Student: The target is the RNA polymerase-binding protein DksA from Pseudomonas: MNVEQLLAQSADQYMCEDQLEFFRQKLAEKAAMLRERIEKNQALCKIERQPDEADSASAEEDRSTATRLIEMDLQTLKQIDAAFKAIDAGDYGFCADTGEPITLQRLLVIPESLLSVEAMQAREARGRHQRAA

The starting minibinder is: SRLQREFVRALQTAPSAAEVLESYRRYREASAGDDDEAAQRGLDIKIVENAIRKGKREGAPESRIRIMESVLRVLQ

Modelled complex:
């Protein structure tokens, strides 16, 4: 099943077995890409300790940046694992915060998402409630 | 849609099946005439089934589960 066929299905086919298999494949492909990217970034982080203070400061900034990139990808892998568990439990495609269906358009871009756009926006609004304008 | 979100929220929070169904009627009335009604009802059933399954797994009060099961019965 391709993207056009997926989007043409009727509303009562939401997260039918064909759709779930489509997203299983998307999730598996993304996980494989992320694991490869993490491995490459970890190899780049193998830097011997440097004796020069100026070089040490620059090397520490580079390692900090590479570490953040790896952490981001590891976080995405955790979300992918949670998405696989949601598929197995029958919960995939329903927002974890609200229970509303997540749009197929969103899942086509971010298949590991467990939240609707509205739920993401609500979380952001709660984080902003104490900020001065 | 906004009214769909209100219906789904009512499944979790409304004190009675009657209040959930009132929210559902508003949601469906706003959506009437544009799509296959039977297909949309099928999606709505899946929404309620997901809420029941999640509630049972998370230990929701039996009264909450019975409200949602009453709503499911009406939709079916």

Tutor: Every structure and binding outcome here is computed, not measured.

Student: Weaker or stronger: the binder with I47Y/R57K?

Tutor: Predicted to be much weaker. On binder helix 3, Ile47 rests against target Pro101, and Arg57 forms a salt bridge with target Asp91. Tyrosine may be too bulky, or lysine too short, but the mutant has no reliable pose to show which matters.

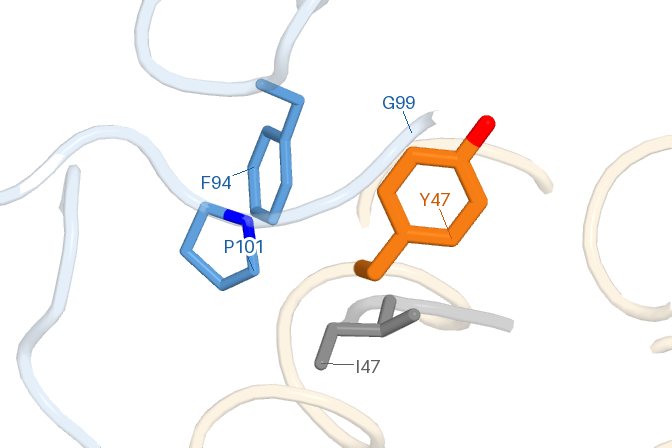
I47Y, with the old side chain gray, the new one orange, and target Phe94, Gly99 and Pro101 blue. Only one of the repeated predictions is pictured each time, with dashes for its possible hydrogen bonds; the discussion ignores those that don't recur across predictions.

Student: A39Y/I47H: keep or toss?

Tutor: Toss; predicted binding worsens sharply, and the binder's placement becomes uncertain. The parent's Ala39 lies against target Asp12, their backbones hydrogen-bonded. Tyrosine might crowd that close approach, while polar histidine may suit target Pro101 less than isoleucine does.

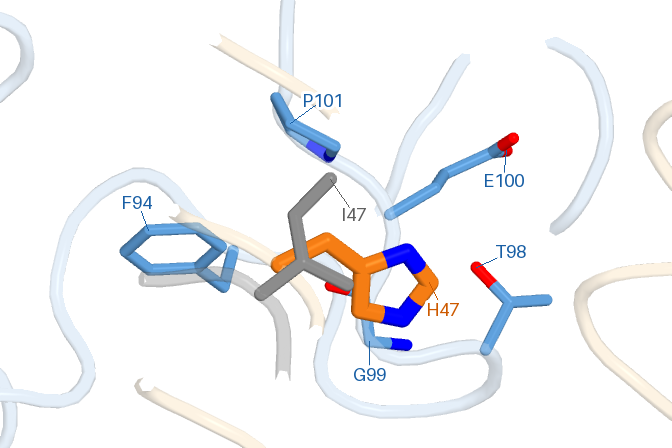
I47H near target Phe94, Gly99 and Pro101.

Student: Does I47V/N50K disrupt association with the target?

Tutor: Yes, severely in the prediction, with no convincing complex left. Valine shortens the side chain reaching target Pro101, and lysine puts a charge where binder Asn50 meets target Phe94. Either could spoil the packing.

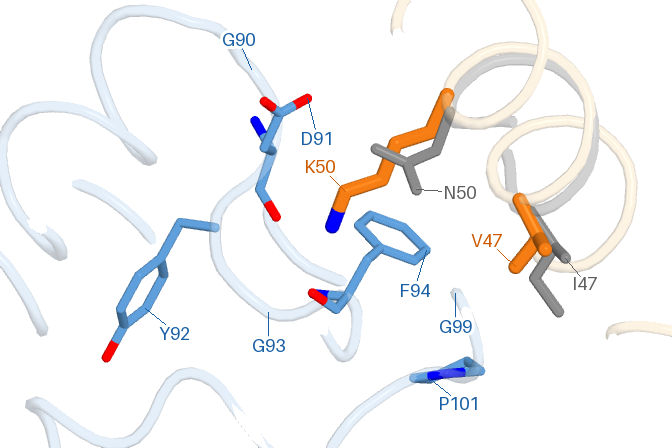
I47V/N50K overlaid on the parent's pose, near target Asp91, Phe94 and Pro101.

Student: Can I order V8I without worrying about losing binding?

Tutor: Yes, binding is expected to improve, so this becomes the parent. On binder helix 1, Ile8 covers target Gly99 and Glu100 as valine did, its extra carbon probably filling the space better. Binder Arg5 stops packing against target Glu118.

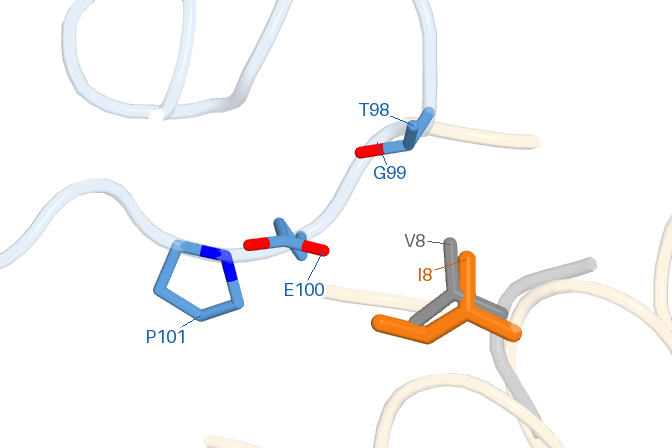
V8I beside target Gly99 and Glu100.

Student: Is K46F/R53E weaker or stronger?

Tutor: Far weaker in the model, with no dependable pose. Binder Lys46 donates hydrogen bonds to the target backbone at Asp12 and Tyr14, which phenylalanine's ring cannot do. Binder Arg53 bonds to target Gly90's backbone and pairs with target Asp91, which would probably repel glutamate.

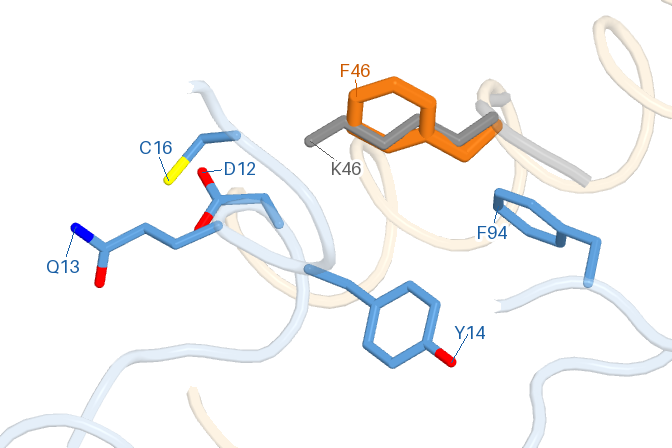
K46F overlaid on the parent's pose, near target Asp12 and Tyr14.

Student: Keep or toss G42Y/N50I/K54M?

Tutor: Toss; computed binding falls steeply, leaving the pose unresolved. Binder Gly42 only grazes target Asp12, but tyrosine may not fit there. The other mutations remove polar groups from binder Asn50, beside target Phe94, and binder Lys54, which hydrogen-bonds to target Ala96's backbone. Their effects can't be separated.

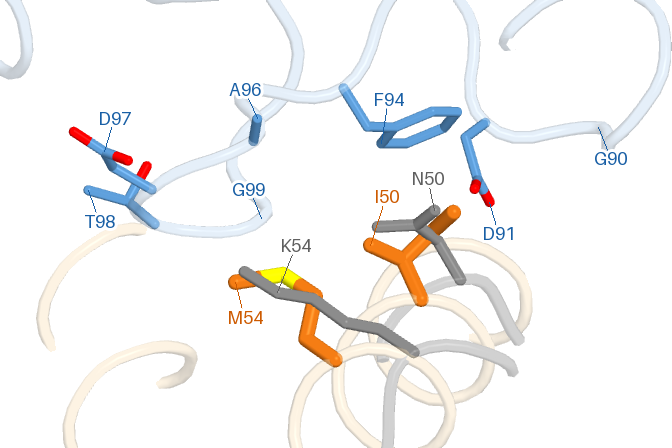
N50I/K54M near target Asp91, Phe94 and Ala96.

Student: Does R5G/G42A/L43P disrupt association?

Tutor: Yes, heavily; no credible complex is predicted. Glycine removes binder Arg5's salt bridge to target Glu118. Proline replaces binder Leu43, which nestles against target Ala11, Tyr14 and Pro101, and may also distort helix 3. The added methyl at binder position 42 can't be judged separately.

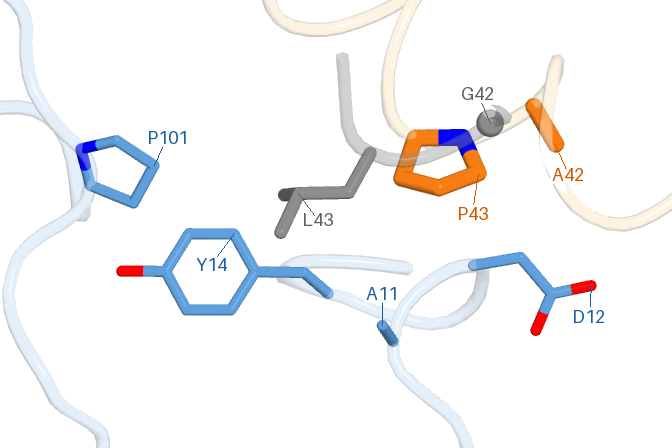
G42A/L43P near target Ala11, Asp12, Tyr14 and Pro101.

Student: Can I order Q4M/V20A/D35L without losing binding?

Tutor: Yes, predicted binding improves, and all three carry forward. Binder Gln4 only brushed target Pro101, whereas Met4 packs against it and Glu100. Binder Arg5 switches its salt bridge from target Glu118 to Glu100. Binder positions 20, on helix 2, and 35, in a loop, make no lasting contact, so methionine's packing is a plausible but unproven cause.

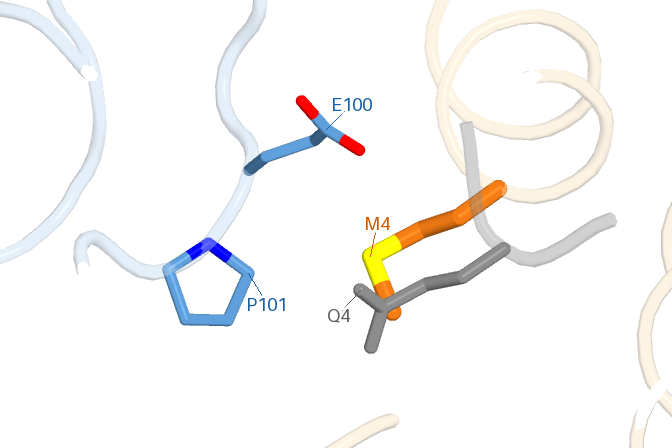
Q4M beside target Glu100 and Pro101.

Student: Weaker or stronger with Q12R/A51Q?

Tutor: Stronger, by prediction, making it the new parent. Neither binder position had a consistent contact before. Now Arg12 skims target Asp97, Thr98 and Gly99, and Gln51 just reaches that glycine. Positive charge near an acidic loop may help, but such light contacts explain little.

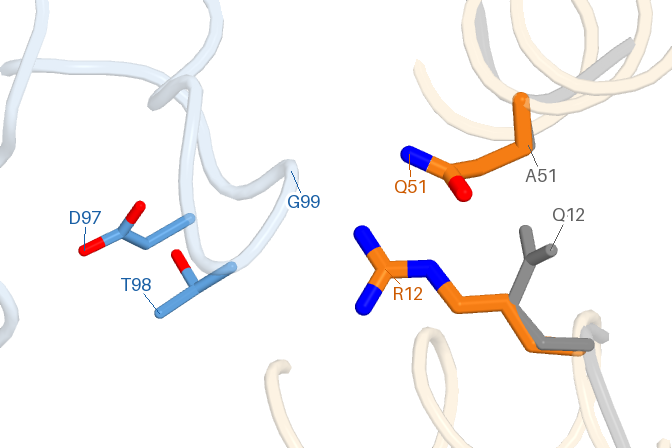
Q12R/A51Q near target Asp97, Thr98 and Gly99.

Student: E37D/N50F: keep or toss?

Tutor: Either; modelled binding is about the same, so the parent stays. Binder Phe50 reaches target Asp91 and Gly99 as well as Phe94, while position 37 stays out of contact. Binder Lys46 gains packing with target Phe94 and binder Arg53 a salt bridge with target Asp91, but binder Lys54 loses its hydrogen bond.

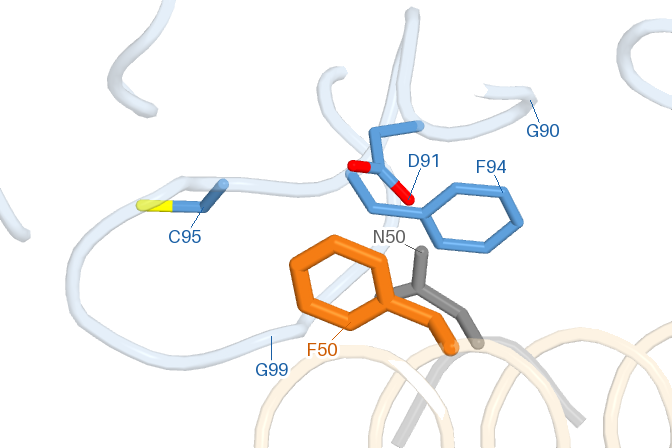
N50F near target Asp91, Phe94 and Gly99.

Student: Does A39N disrupt association?

Tutor: Yes, predicted association weakens. Binder Asn39 retains alanine's packing and backbone hydrogen bond with target Asp12 and adds contact with target Ser10, so the contacts don't explain the loss. Perhaps a larger polar group is costly to shield from water here.

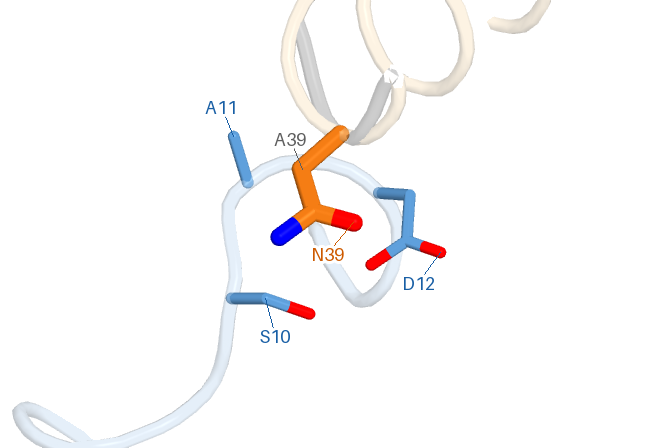
A39N beside target Ser10, Ala11 and Asp12.

Student: Can I order K54V/V74E without risking binding?

Tutor: Yes, binding is predicted to improve, and this becomes the parent. Binder Val54 gives up lysine's hydrogen bond to target Ala96's backbone, and position 74, on binder helix 4, has no persistent target contact before or after. The contacts leave the gain unexplained.

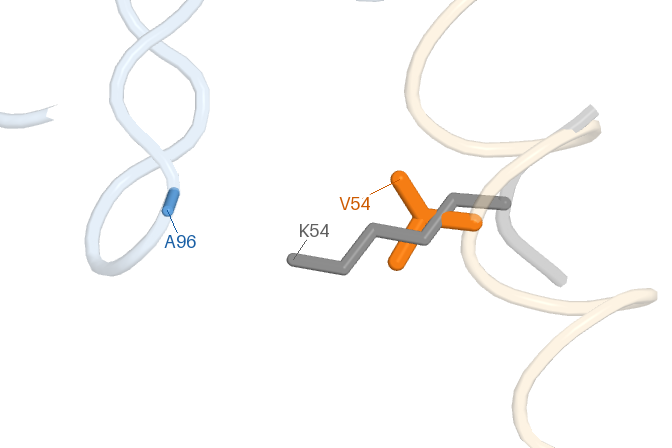
K54V near target Ala96.

Student: Is the binder weaker or stronger with D36L/R53Y?

Tutor: Much weaker as computed, with no trustworthy placement. Binder Asp36, in a loop, only brushes target Ser10. Binder Arg53 holds target Gly90's backbone and Asp91, so losing its charge seems the likelier cause.

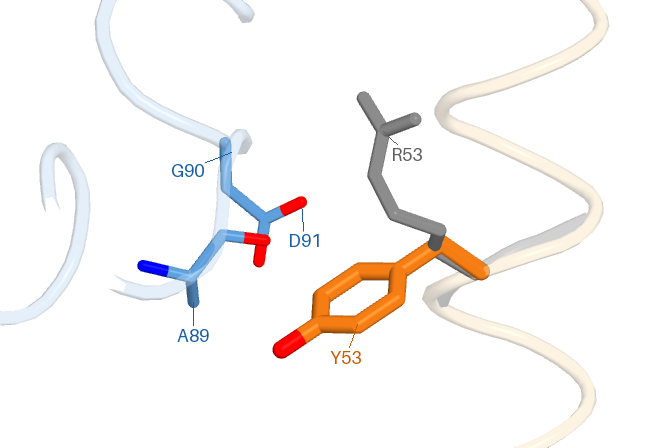
R53Y overlaid on the parent's pose, near target Ala89, Gly90 and Asp91.

Student: Keep or toss R5L/D36N?

Tutor: Either; predicted binding hardly moves, and the parent stays. Binder Leu5 preserves packing against target Thr98 and Glu100 without arginine's salt bridge, suggesting that bridge is dispensable. Binder Asn36 loses the faint contact with target Ser10, while binder Arg12 gains a possibly compensating hydrogen bond to target Thr98's backbone.

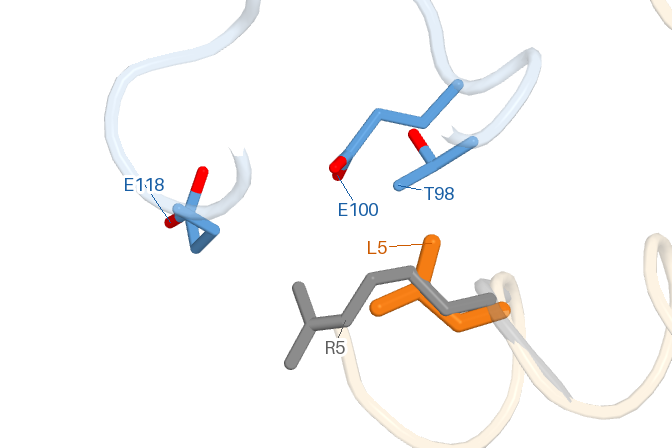
R5L near target Thr98, Glu100 and Glu118.

Student: Does R2E disrupt association?

Tutor: No, modelled association is essentially unaffected, and the parent is retained. Neither side chain at this end of binder helix 1 steadily engages the target, which probably explains why reversing the charge matters so little.

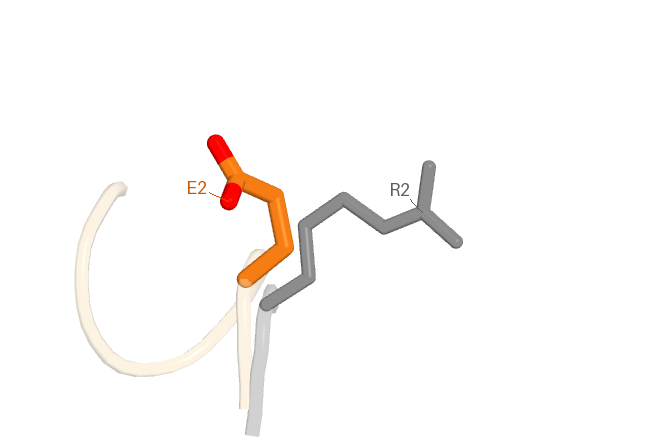
R2E, with no target residue close enough to draw.

Student: Can I order I8K/A39S/R57E without losing binding?

Tutor: No, expected binding drops greatly, and no clear pose emerges. Lysine puts a charge where binder Ile8 packs against target Gly99 and Glu100, serine adds polarity beside target Asp12, and glutamate turns binder Arg57's attraction to target Asp91 into likely repulsion. Any could contribute.

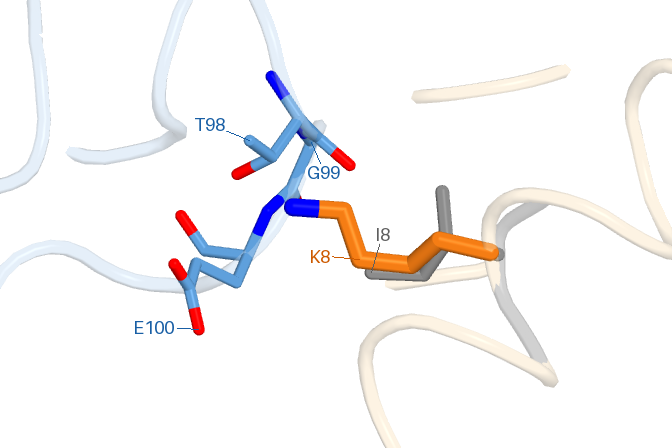
I8K overlaid on the parent's pose, near target Thr98, Gly99 and Glu100.

Student: Weaker or stronger with M4Q/N50H?

Tutor: Neither, by prediction, so the parent stands. Binder Gln4 meets target Glu100 and Pro101 more lightly than methionine. Binder His50 packs against target Asp91 and Phe94, without the hydrogen bond the parent's Asn50 makes to Asp91. Either histidine compensates, or methionine matters less than its contacts suggest.

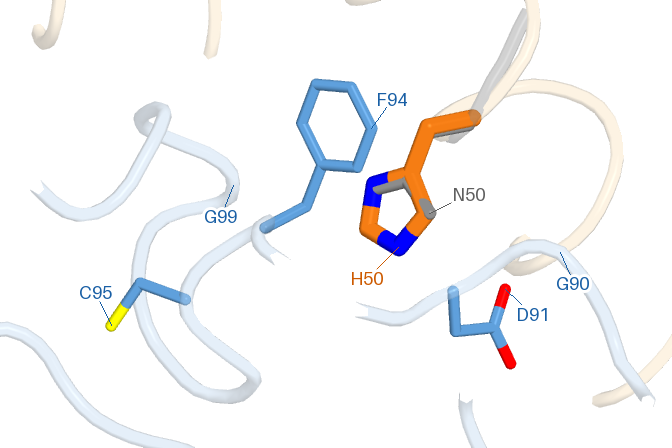
N50H near target Asp91 and Phe94.

Student: E49R/N50F: keep or toss?

Tutor: Either; computed binding holds steady, and neither mutation carries forward. Binder position 49 makes no regular contact in either form. Binder Phe50 trades asparagine's hydrogen bond for broader packing over target Asp91, Phe94 and Gly99, apparently an even exchange.

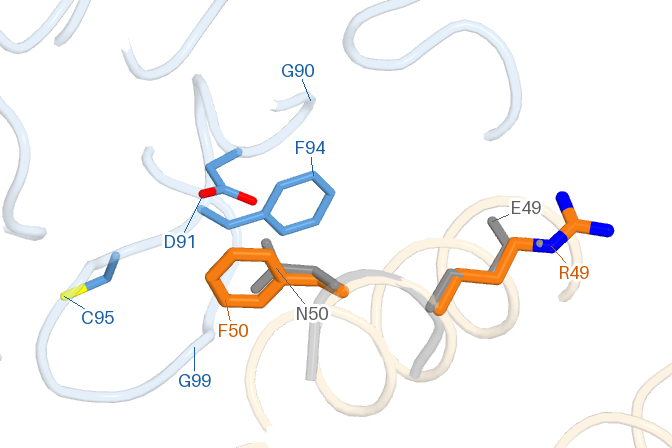
E49R/N50F with target Asp91, Phe94 and Gly99.

Student: Which design comes out best overall?

Tutor: The one carrying Q4M/V8I/Q12R/V20A/D35L/A51Q/K54V/V74E, predicted to bind far better than the start, with a confidently modelled interface: SRLMREFIRALRTAPSAAEALESYRRYREASAGDLDEAAQRGLDIKIVENQIRVGKREGAPESRIRIMESVLRELQ

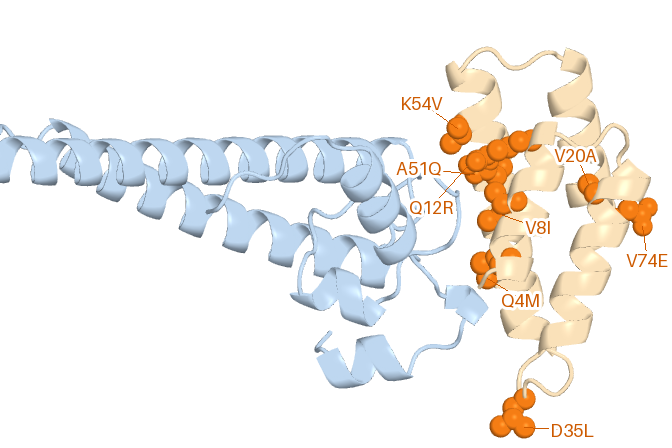
The final complex, with the target pale blue, the binder pale orange, and side chains that differ from the start as orange spheres.

Student: What does this target want from a binder?

Tutor: The predictions favor nonpolar packing from binder helix 1 onto the target loop from Gly99 to Pro101. Isoleucine at binder position 8 is the one gain shown in isolation; Met4 is less certain, and position 5 appears to accept arginine or leucine.

On binder helix 3, they favor small Ala39 against target Asp12, and aliphatic Leu43 and Ile47 around target Pro101. They also favor keeping binder Lys46 to bond with the target backbone at Asp12 and Tyr14, and binder Arg53 and Arg57 to pair with target Asp91. Binder position 50, against target Phe94, tolerates asparagine, histidine or phenylalanine, and binder Lys54's hydrogen bond seems expendable.

They argue against asparagine at binder position 39. Less certainly, because these mutations came in combinations, they also argue against replacing Ile47, putting proline in helix 3, adding charge at position 8, or removing the positive charge at 46, 53 or 57.